Interviewer: The starting design is a 123-residue nanobody, and its target is large ribosomal subunit protein uL22.

Target: MANGHRSQIKRERNAVKDTRPSAKLSYARVSVQKACFVLDAIRGKSLDEALAIVMYNPRYASSIIEKLLKSAAANAENNNGMDPSKLYVEECYANKGPTMKRVHPRAQGRAYRIEKRMSHITVVLNER

Starting nanobody: EVKLVESGGGLVQPGGSLRLSCAASGGISNFKLSGWYRQTPGKQRDLVADIYFYGLPKYGDSVKGRFTISRDNTKNTVYLQMNSLKPEDTAVYYCARSLRMARSGVPENYDYWGQGTQVTVSS

Structure prediction before any mutation:
């Protein structure tokens, strides 16, 4: 019996490859909101401009995104043969990750929870 | 005008180490790409190593694993740490730097060149 129509569509979708150079960090210890604040500043910028923005920005999210930009740039040159002078941030986003919960003891005899939000951050480069 | 001054060259025995320095003067410090090339008589300049301002290095195949390029932004200086030197490393070493983003490993992309420093590795 032939495969179901739904199964064939899924196989065809899985065969499409995104060949654009990218970098992703899963379970980053930064909230989606904080990550997106920085990502919005670099979307569409040249690699040079994006790196300047994140390297001189004191926010913690900027240090994480700096590492992603450097990794994506290395992938673009080494794997795709691209010219770093033509690279720009074509796409970037953060997805909500799990919330890490911790319990801190208190002198009042009652513990309370601290929630540490996480995100999955992706940066995609291309030549312009 | 920008001026590049190389230092740290000299004579060393095989297996030895040297550290080259390239300082830039003239009030310009926004170099996007900096590197080292070497040349022996009768041959073209070969990439030894270069590095983008954000820290991505590229090395020539014959020096990978032995040489390390680095930058000190506060001194506007680029360094080449050369370890495990071989007689084949004997050459004039040139500092090259660019104010523009450009593809690494292409000598024509560099705006400024030093006068060179001799490195001799002899048993």
């Amino acid at each position: 019996m032939a495969n179901g129509h739904r199964s064939q569509i899924k196989r065809e979708r899985n065969a499409v490859k995104d060949t654009r150079p990218s970098a992703k960090l899963s379970y980053a210890r930064v909230s989606v909101q904080k990550a997106c604040f920085v990502l919005d500043a670099i979307r569409g910028k040249s690699l040079d401009e994006a790196l300047a923005i994140v390297m001189y920005n004191p926010r913690y999210a900027s240090s994480i995104i700096e590492k992603l930009l450097k990794s994506a740039a290395a992938n673009a040159e080494n794997n795709n043969g691209m010219d770093p002078s033509k690279l720009y941030v074509e796409e970037c986003y953060a997805n909500k990750g799990p919330t890490m919960k911790r319990v801190h003891p208190r002198a009042q005899g009652r513990a309370y929870r601290i929630e540490k939000r996480m995100s999955h951050i992706t940066v995609v480069l291309n030549e312009r | 005008e920008v001026k590049l001054v190389e230092s740290g060259g000299g004579l060393v025995q095989p297996g030895g180490s040297l550290r080259l320095s390239c300082a830039a003067s003239g009030g310009i410090s926004n170099f996007k790409l900096s590197g080292w090339y070497r040349q022996t008589p009768g041959k073209q300049r070969d990439l030894v190593a270069d590095i983008y301002f954000y820290g991505l290095p590229k090395y020539g195949d014959s020096v990978k694993g032995r040489f390390t390029i680095s930058r000190d932004n506060t001194k506007n200086t680029v360094y080449l740490q050369m370890n495990s030197l071989k007689p084949e490393d004997t050459a004039v070493y040139y500092c090259a730097r660019s104010l523009r983003m450009a593809r690494s490993g292409v000598p024509e992309n560099y705006d400024y060149w030093g006068q060179g420093t001799q490195v001799t590795v002899s048993s």

How does it sit?

Designer: It has no reliable placement on the target. All structures here are computer models, and the binding effects are predicted from them, not measured. Residues are numbered sequentially along each chain, not by an antibody scheme.

Interviewer: What do Y52M and Y54D do in the binder's CDR2 loop?

Designer: Computed binding goes down. Two aromatic rings give way to a flexible chain and an acid, but neither version has a dependable pose, so contacts cannot explain it. The starting design remains the parent sequence, on which the next variant is built.

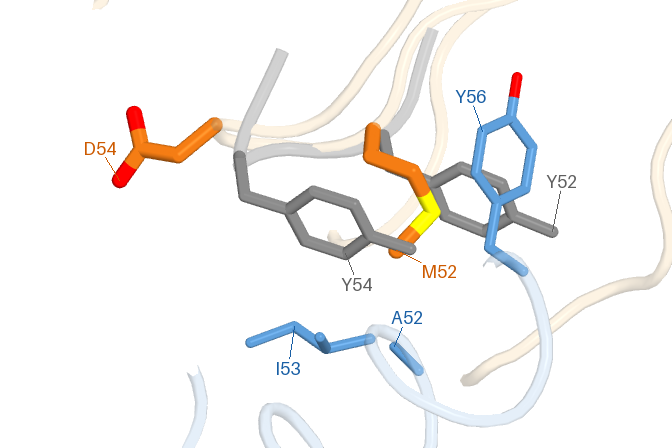
Y52M and Y54D near target A52, I53 and Y56, with the old binder laid onto the new pose, old side chains gray, new ones orange and target residues blue. Dashes in these pictures mark polar contacts in a single prediction; the discussion ignores those that don't recur across predictions.

Interviewer: And Y54F, with M101F in CDR3?

Designer: Predicted affinity increases greatly, and this becomes the parent sequence. A clear pose appears, with binder F54 against target L47, L51 and K70, and binder F101 against target D48, P84 and S85. Both rings plausibly bury nonpolar surface, though this variant cannot divide the credit.

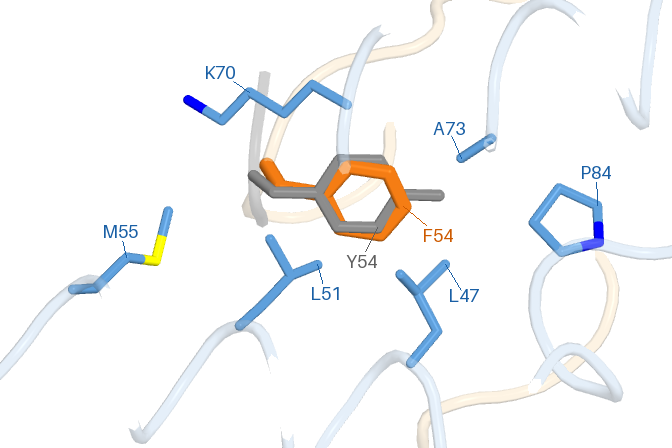
Y54F among target L47, L51, M55 and K70.

Interviewer: What about F101N?

Designer: It is a far poorer predicted binder. The ring lies against target D48, P84 and S85, and with asparagine the pose becomes uncertain. A small polar amide probably cannot cover that patch, so F101 stays.

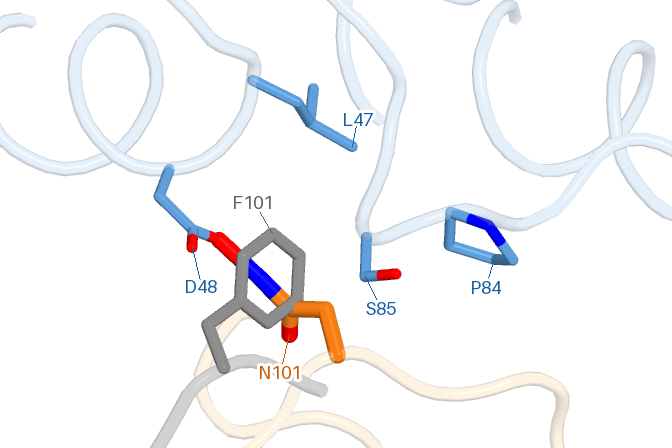
F101N beside target L47, D48, P84 and S85.

Interviewer: How does F53W fare in CDR2?

Designer: Computed binding goes up, and W53 joins the parent sequence. Phenylalanine touches only target L51, whereas tryptophan also reaches A52 and M55 and hydrogen-bonds to D48. Its larger ring and NH group seem to suit a nonpolar patch bordered by an acid.

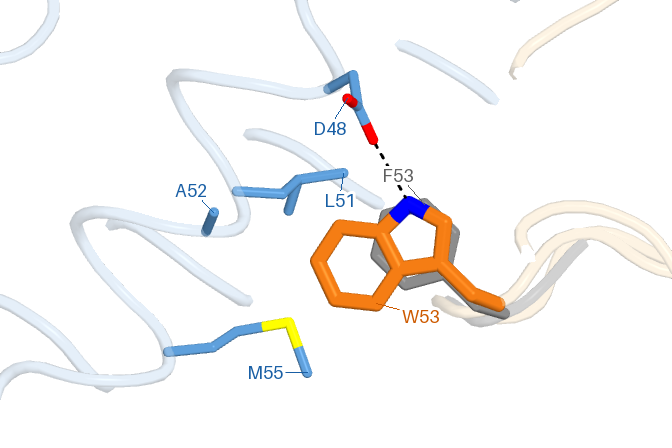
F53W with target D48, L51, A52 and M55.

Interviewer: What happens with F54Y?

Designer: Predicted affinity decreases sharply, so F54 is kept. Phenylalanine rests on target L47, L51 and K70. Tyrosine rests on L51 and M55, with a backbone hydrogen bond to K70. The added hydroxyl may be poorly accommodated on this largely nonpolar surface.

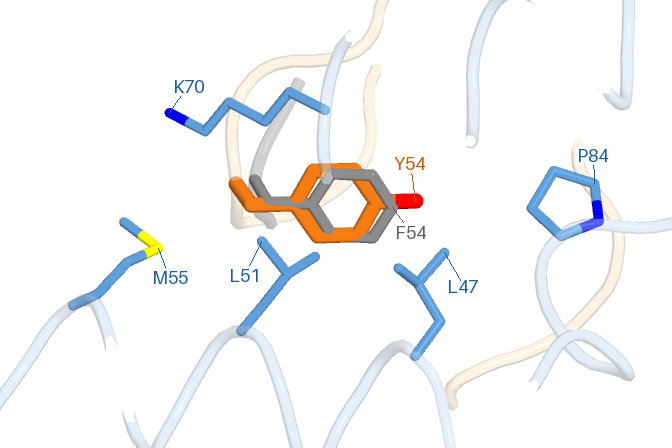
F54Y near target L47, L51, M55 and K70.

Interviewer: And R103S, S104R and N109S together in CDR3?

Designer: This variant is expected to be a stronger binder, and all three changes enter the parent sequence. Binder S103 hydrogen-bonds to target D83, which arginine only leans against, and keeps the backbone bond to target S85. Binder R104 forms a salt bridge with target E77, which serine hardly reaches. Position 109 has no lasting contact either way. Meanwhile, binder F54 trades target L47 for M55, and binder L56 leaves target P84. The new polar pairings may explain the gain, but neither is isolated.

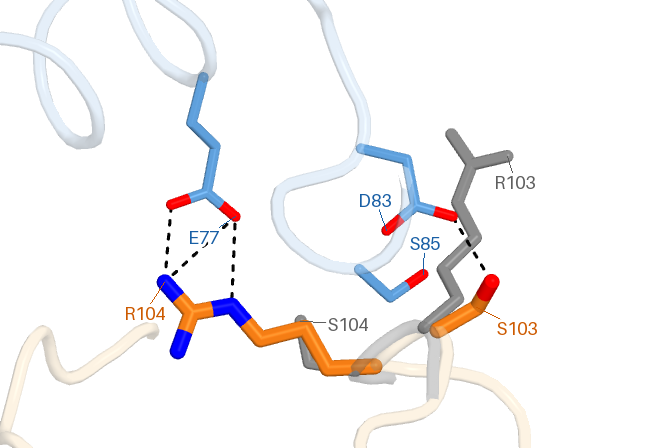
R103S and S104R with target E77, D83 and S85.

Interviewer: What comes of S34M, S103E and P107A?

Designer: Computed binding goes down steeply, and the placement becomes unclear. Binder S34 in CDR1 and P107 in CDR3 have no regular target contact to lose. Glutamate at 103 would put a negative charge beside target D83, a plausible cause, though the other changes could disturb the loops.

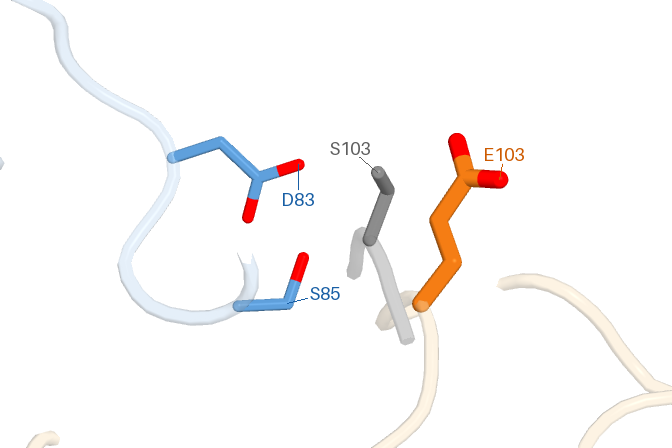
S103E beside target D83 and S85.

Interviewer: How about F54N, F101R and R104K?

Designer: That is expected to be a much weaker binder, with no settled pose. Polar side chains replace the rings covering the target's L51 and P84 patches, which probably matters most. Lysine keeps the charge that pairs with target E77, but its own effect is unknown.

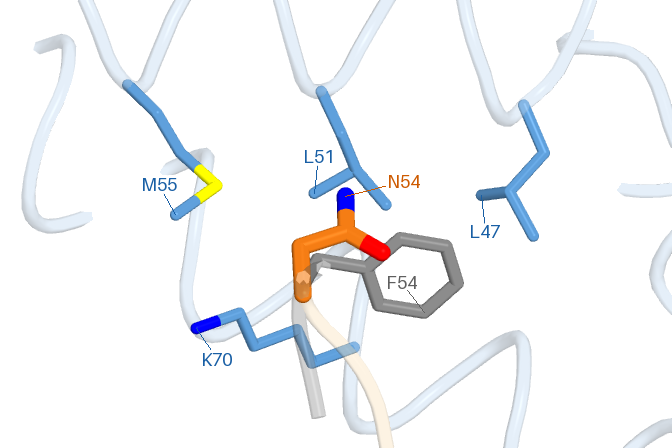
F54N laid onto the earlier pose, near target L47, L51, M55 and K70.

Interviewer: What does F101Y do?

Designer: Predicted affinity decreases greatly. Tyrosine gains a hydrogen bond to target D48 but loses target L47. Elsewhere, binder Y52 picks up target E77 and binder F54 regains target L47, while binder K32, W53 and S103 lose contacts with target D48, A52 and D83, respectively. The hydroxyl appears to rearrange the interface at a cost that new hydrogen bonds do not repay.

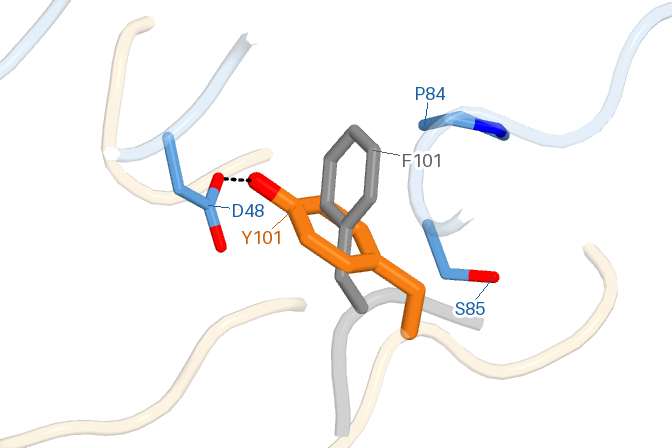
F101Y near target D48, P84 and S85, with the old binder laid onto the new pose.

Interviewer: And F101L, A102F and R104Y?

Designer: The variant is a much poorer predicted binder and cannot be placed reliably. It removes the ring at 101 and the charge facing target E77, and adds bulk where alanine just grazes target S85. Any of these could contribute.

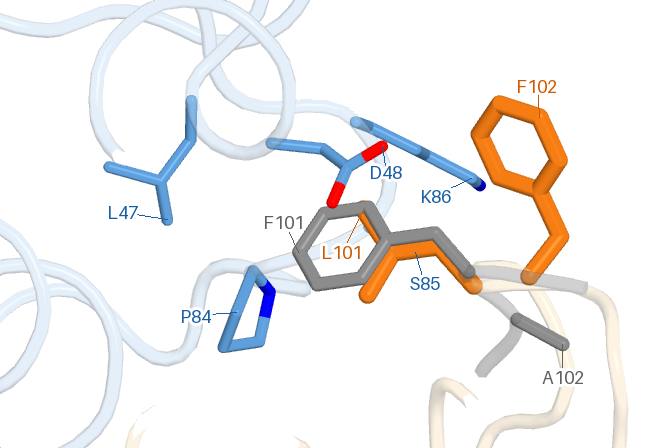
F101L and A102F laid onto the earlier pose, near target L47, D48, P84 and S85.

Interviewer: What about A102V?

Designer: Computed binding is essentially unchanged. Valine, like alanine, only brushes target S85, so its extra carbons seem to add little. Binder F54 regains target L47 without evident benefit, and the parent sequence keeps A102.

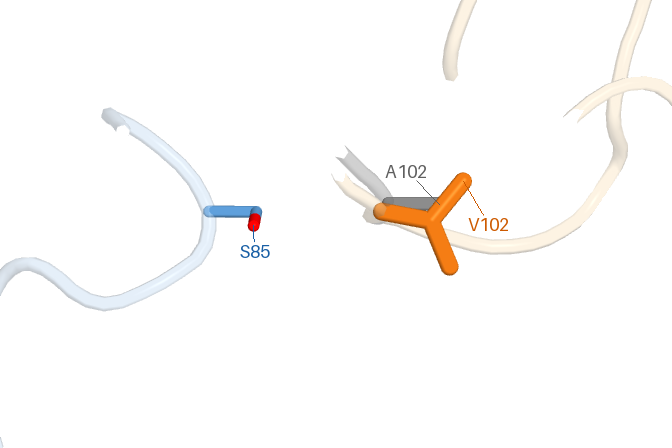
A102V beside target S85.

Interviewer: In CDR2, what follows from L56D?

Designer: Computed binding goes far down, and the pose is no longer defined. Leucine lies over target A73 and A74. Aspartate would be costly to strip of water against those methyl groups, and nearby target E77 may repel it.

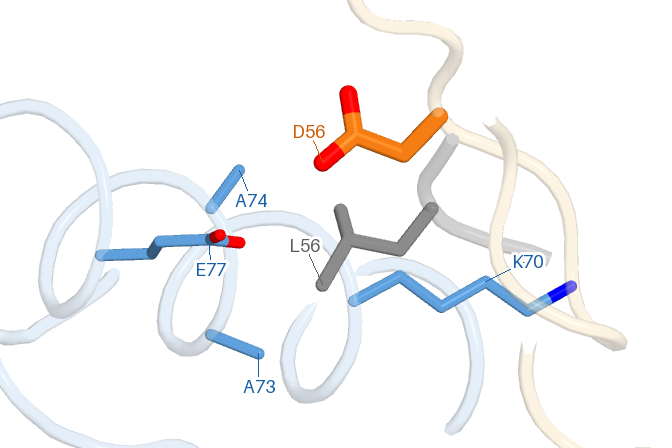
L56D with target K70, A73, A74 and E77.

Interviewer: How do W53S, K58H and F101L fare?

Designer: Predicted affinity decreases steeply, leaving no trustworthy pose. Serine is too small to span target L51, A52 and M55 as tryptophan does, and leucine lacks the flat ring that meets target P84. Binder K58 only skims target E77, so the lost rings are likelier causes.

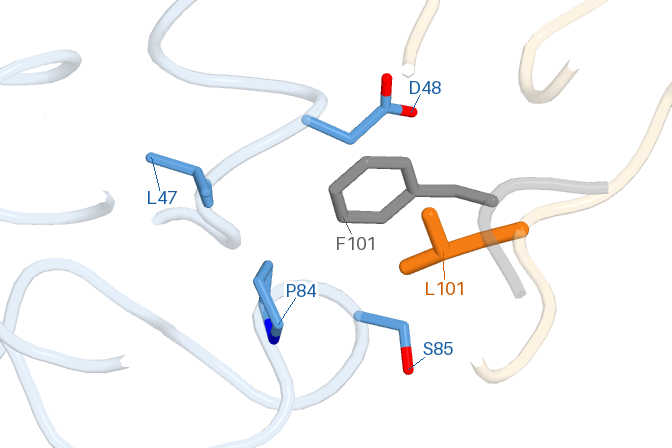
F101L laid onto the earlier pose, beside target L47, D48, P84 and S85.

Interviewer: And L56M with F101Y?

Designer: The pair is expected to give a far weaker binder. Methionine covers target A73 and A74 as leucine does. Tyrosine again bonds to target D48 and leaves L47, while binder S103 loses its bonds to target D83 and S85. Since F101Y alone is very costly, this says little about methionine.

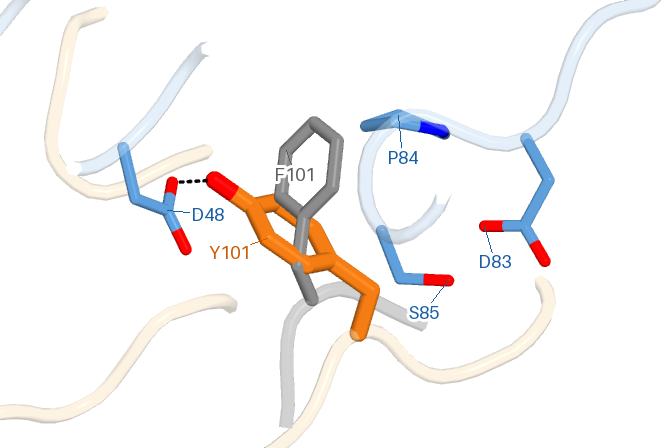
F101Y near target D48, D83, P84 and S85, with the old binder laid onto the new pose.

Interviewer: What happens with L56V, K58I and S103P?

Designer: Computed binding goes down heavily, and the placement is uncertain. Valine has less reach toward target A73 and A74, isoleucine removes a positive charge near target E77, and proline has neither serine's hydroxyl nor its backbone NH. Their effects cannot be separated.

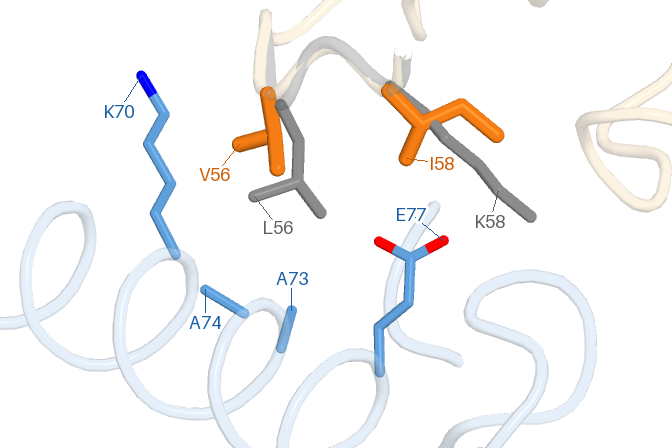
L56V and K58I laid onto the earlier pose, near target A73, A74 and E77.

Interviewer: What about Y52D and L56Y?

Designer: This is a far poorer predicted binder, also without a clear pose. Aspartate removes the ring resting on target P84, while tyrosine may be too bulky over target A73 and A74. Either could be responsible.

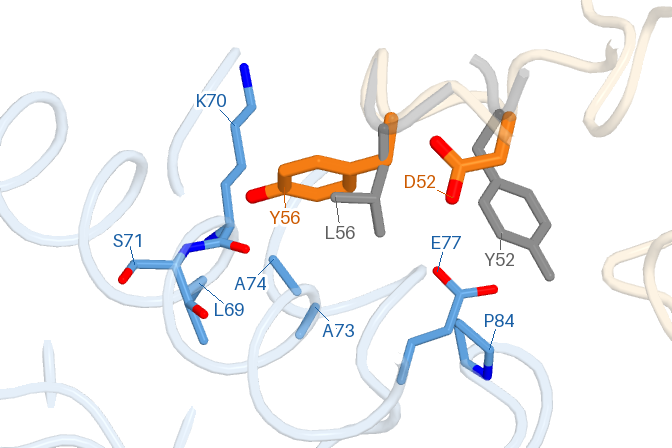
Y52D and L56Y laid onto the earlier pose, near target A73, A74, E77 and P84.

Interviewer: And F54H?

Designer: Predicted affinity decreases sharply. Histidine keeps target L51, M55 and the backbone bond to K70, but no longer nestles against that lysine. Binder K32 and W53 lose packing against target D48 and L51, respectively, and binder L56 trades target A74 for K70. A smaller, more polar ring seems to fill this site less well, so F54 stays.

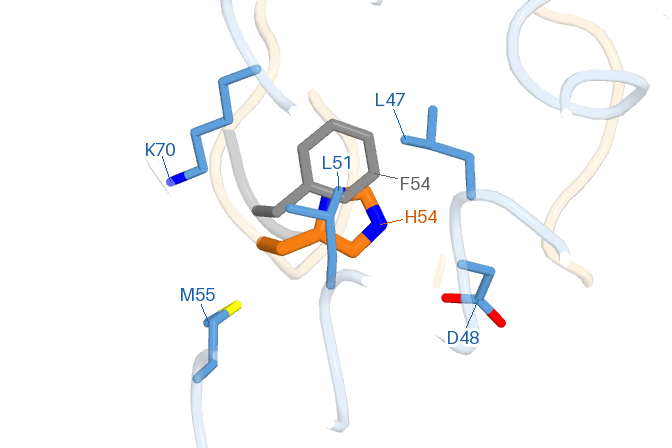
F54H among target L47, D48, L51, M55 and K70.

Interviewer: Which design comes out best overall?

Designer: The one carrying F53W, Y54F, M101F, R103S, S104R and N109S. It is expected to be a much stronger binder than the start, and its interface is modelled with confidence.

Final nanobody: EVKLVESGGGLVQPGGSLRLSCAASGGISNFKLSGWYRQTPGKQRDLVADIYWFGLPKYGDSVKGRFTISRDNTKNTVYLQMNSLKPEDTAVYYCARSLRFASRGVPESYDYWGQGTQVTVSS

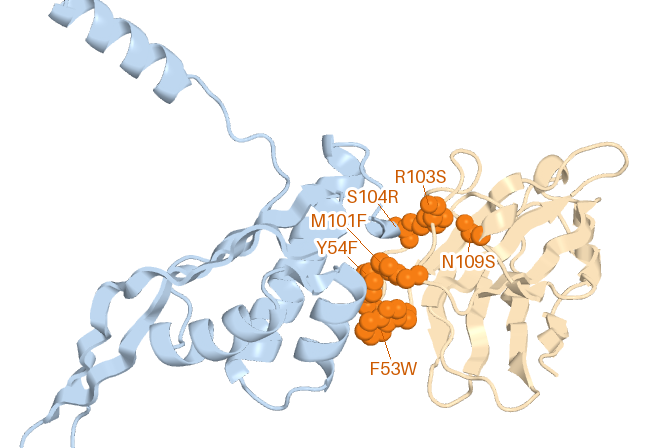
The whole final complex, with the target pale blue, the binder pale orange and side chains that differ from the start as orange spheres.

Interviewer: So what does this target want from a binder?

Designer: The predictions favor a nonpolar core against its helices. Binder W53 and F54 share target L51 and M55, binder L56 covers target A73 and A74, and binder F101 spans target L47, D48, P84 and S85, with binder Y52 also on that proline. Around this core, they favor partners for the target's acids: binder K32 and W53 for D48, S103 for D83, and R104 for E77.

They disfavor polar replacements at binder positions 54 and 101, even tyrosine, and an acid at 56. Single changes support those points and the preference for tryptophan at 53. The case for a small hydrogen-bond donor at 103 and a positive charge at 104 is less certain, because it rests on combined changes.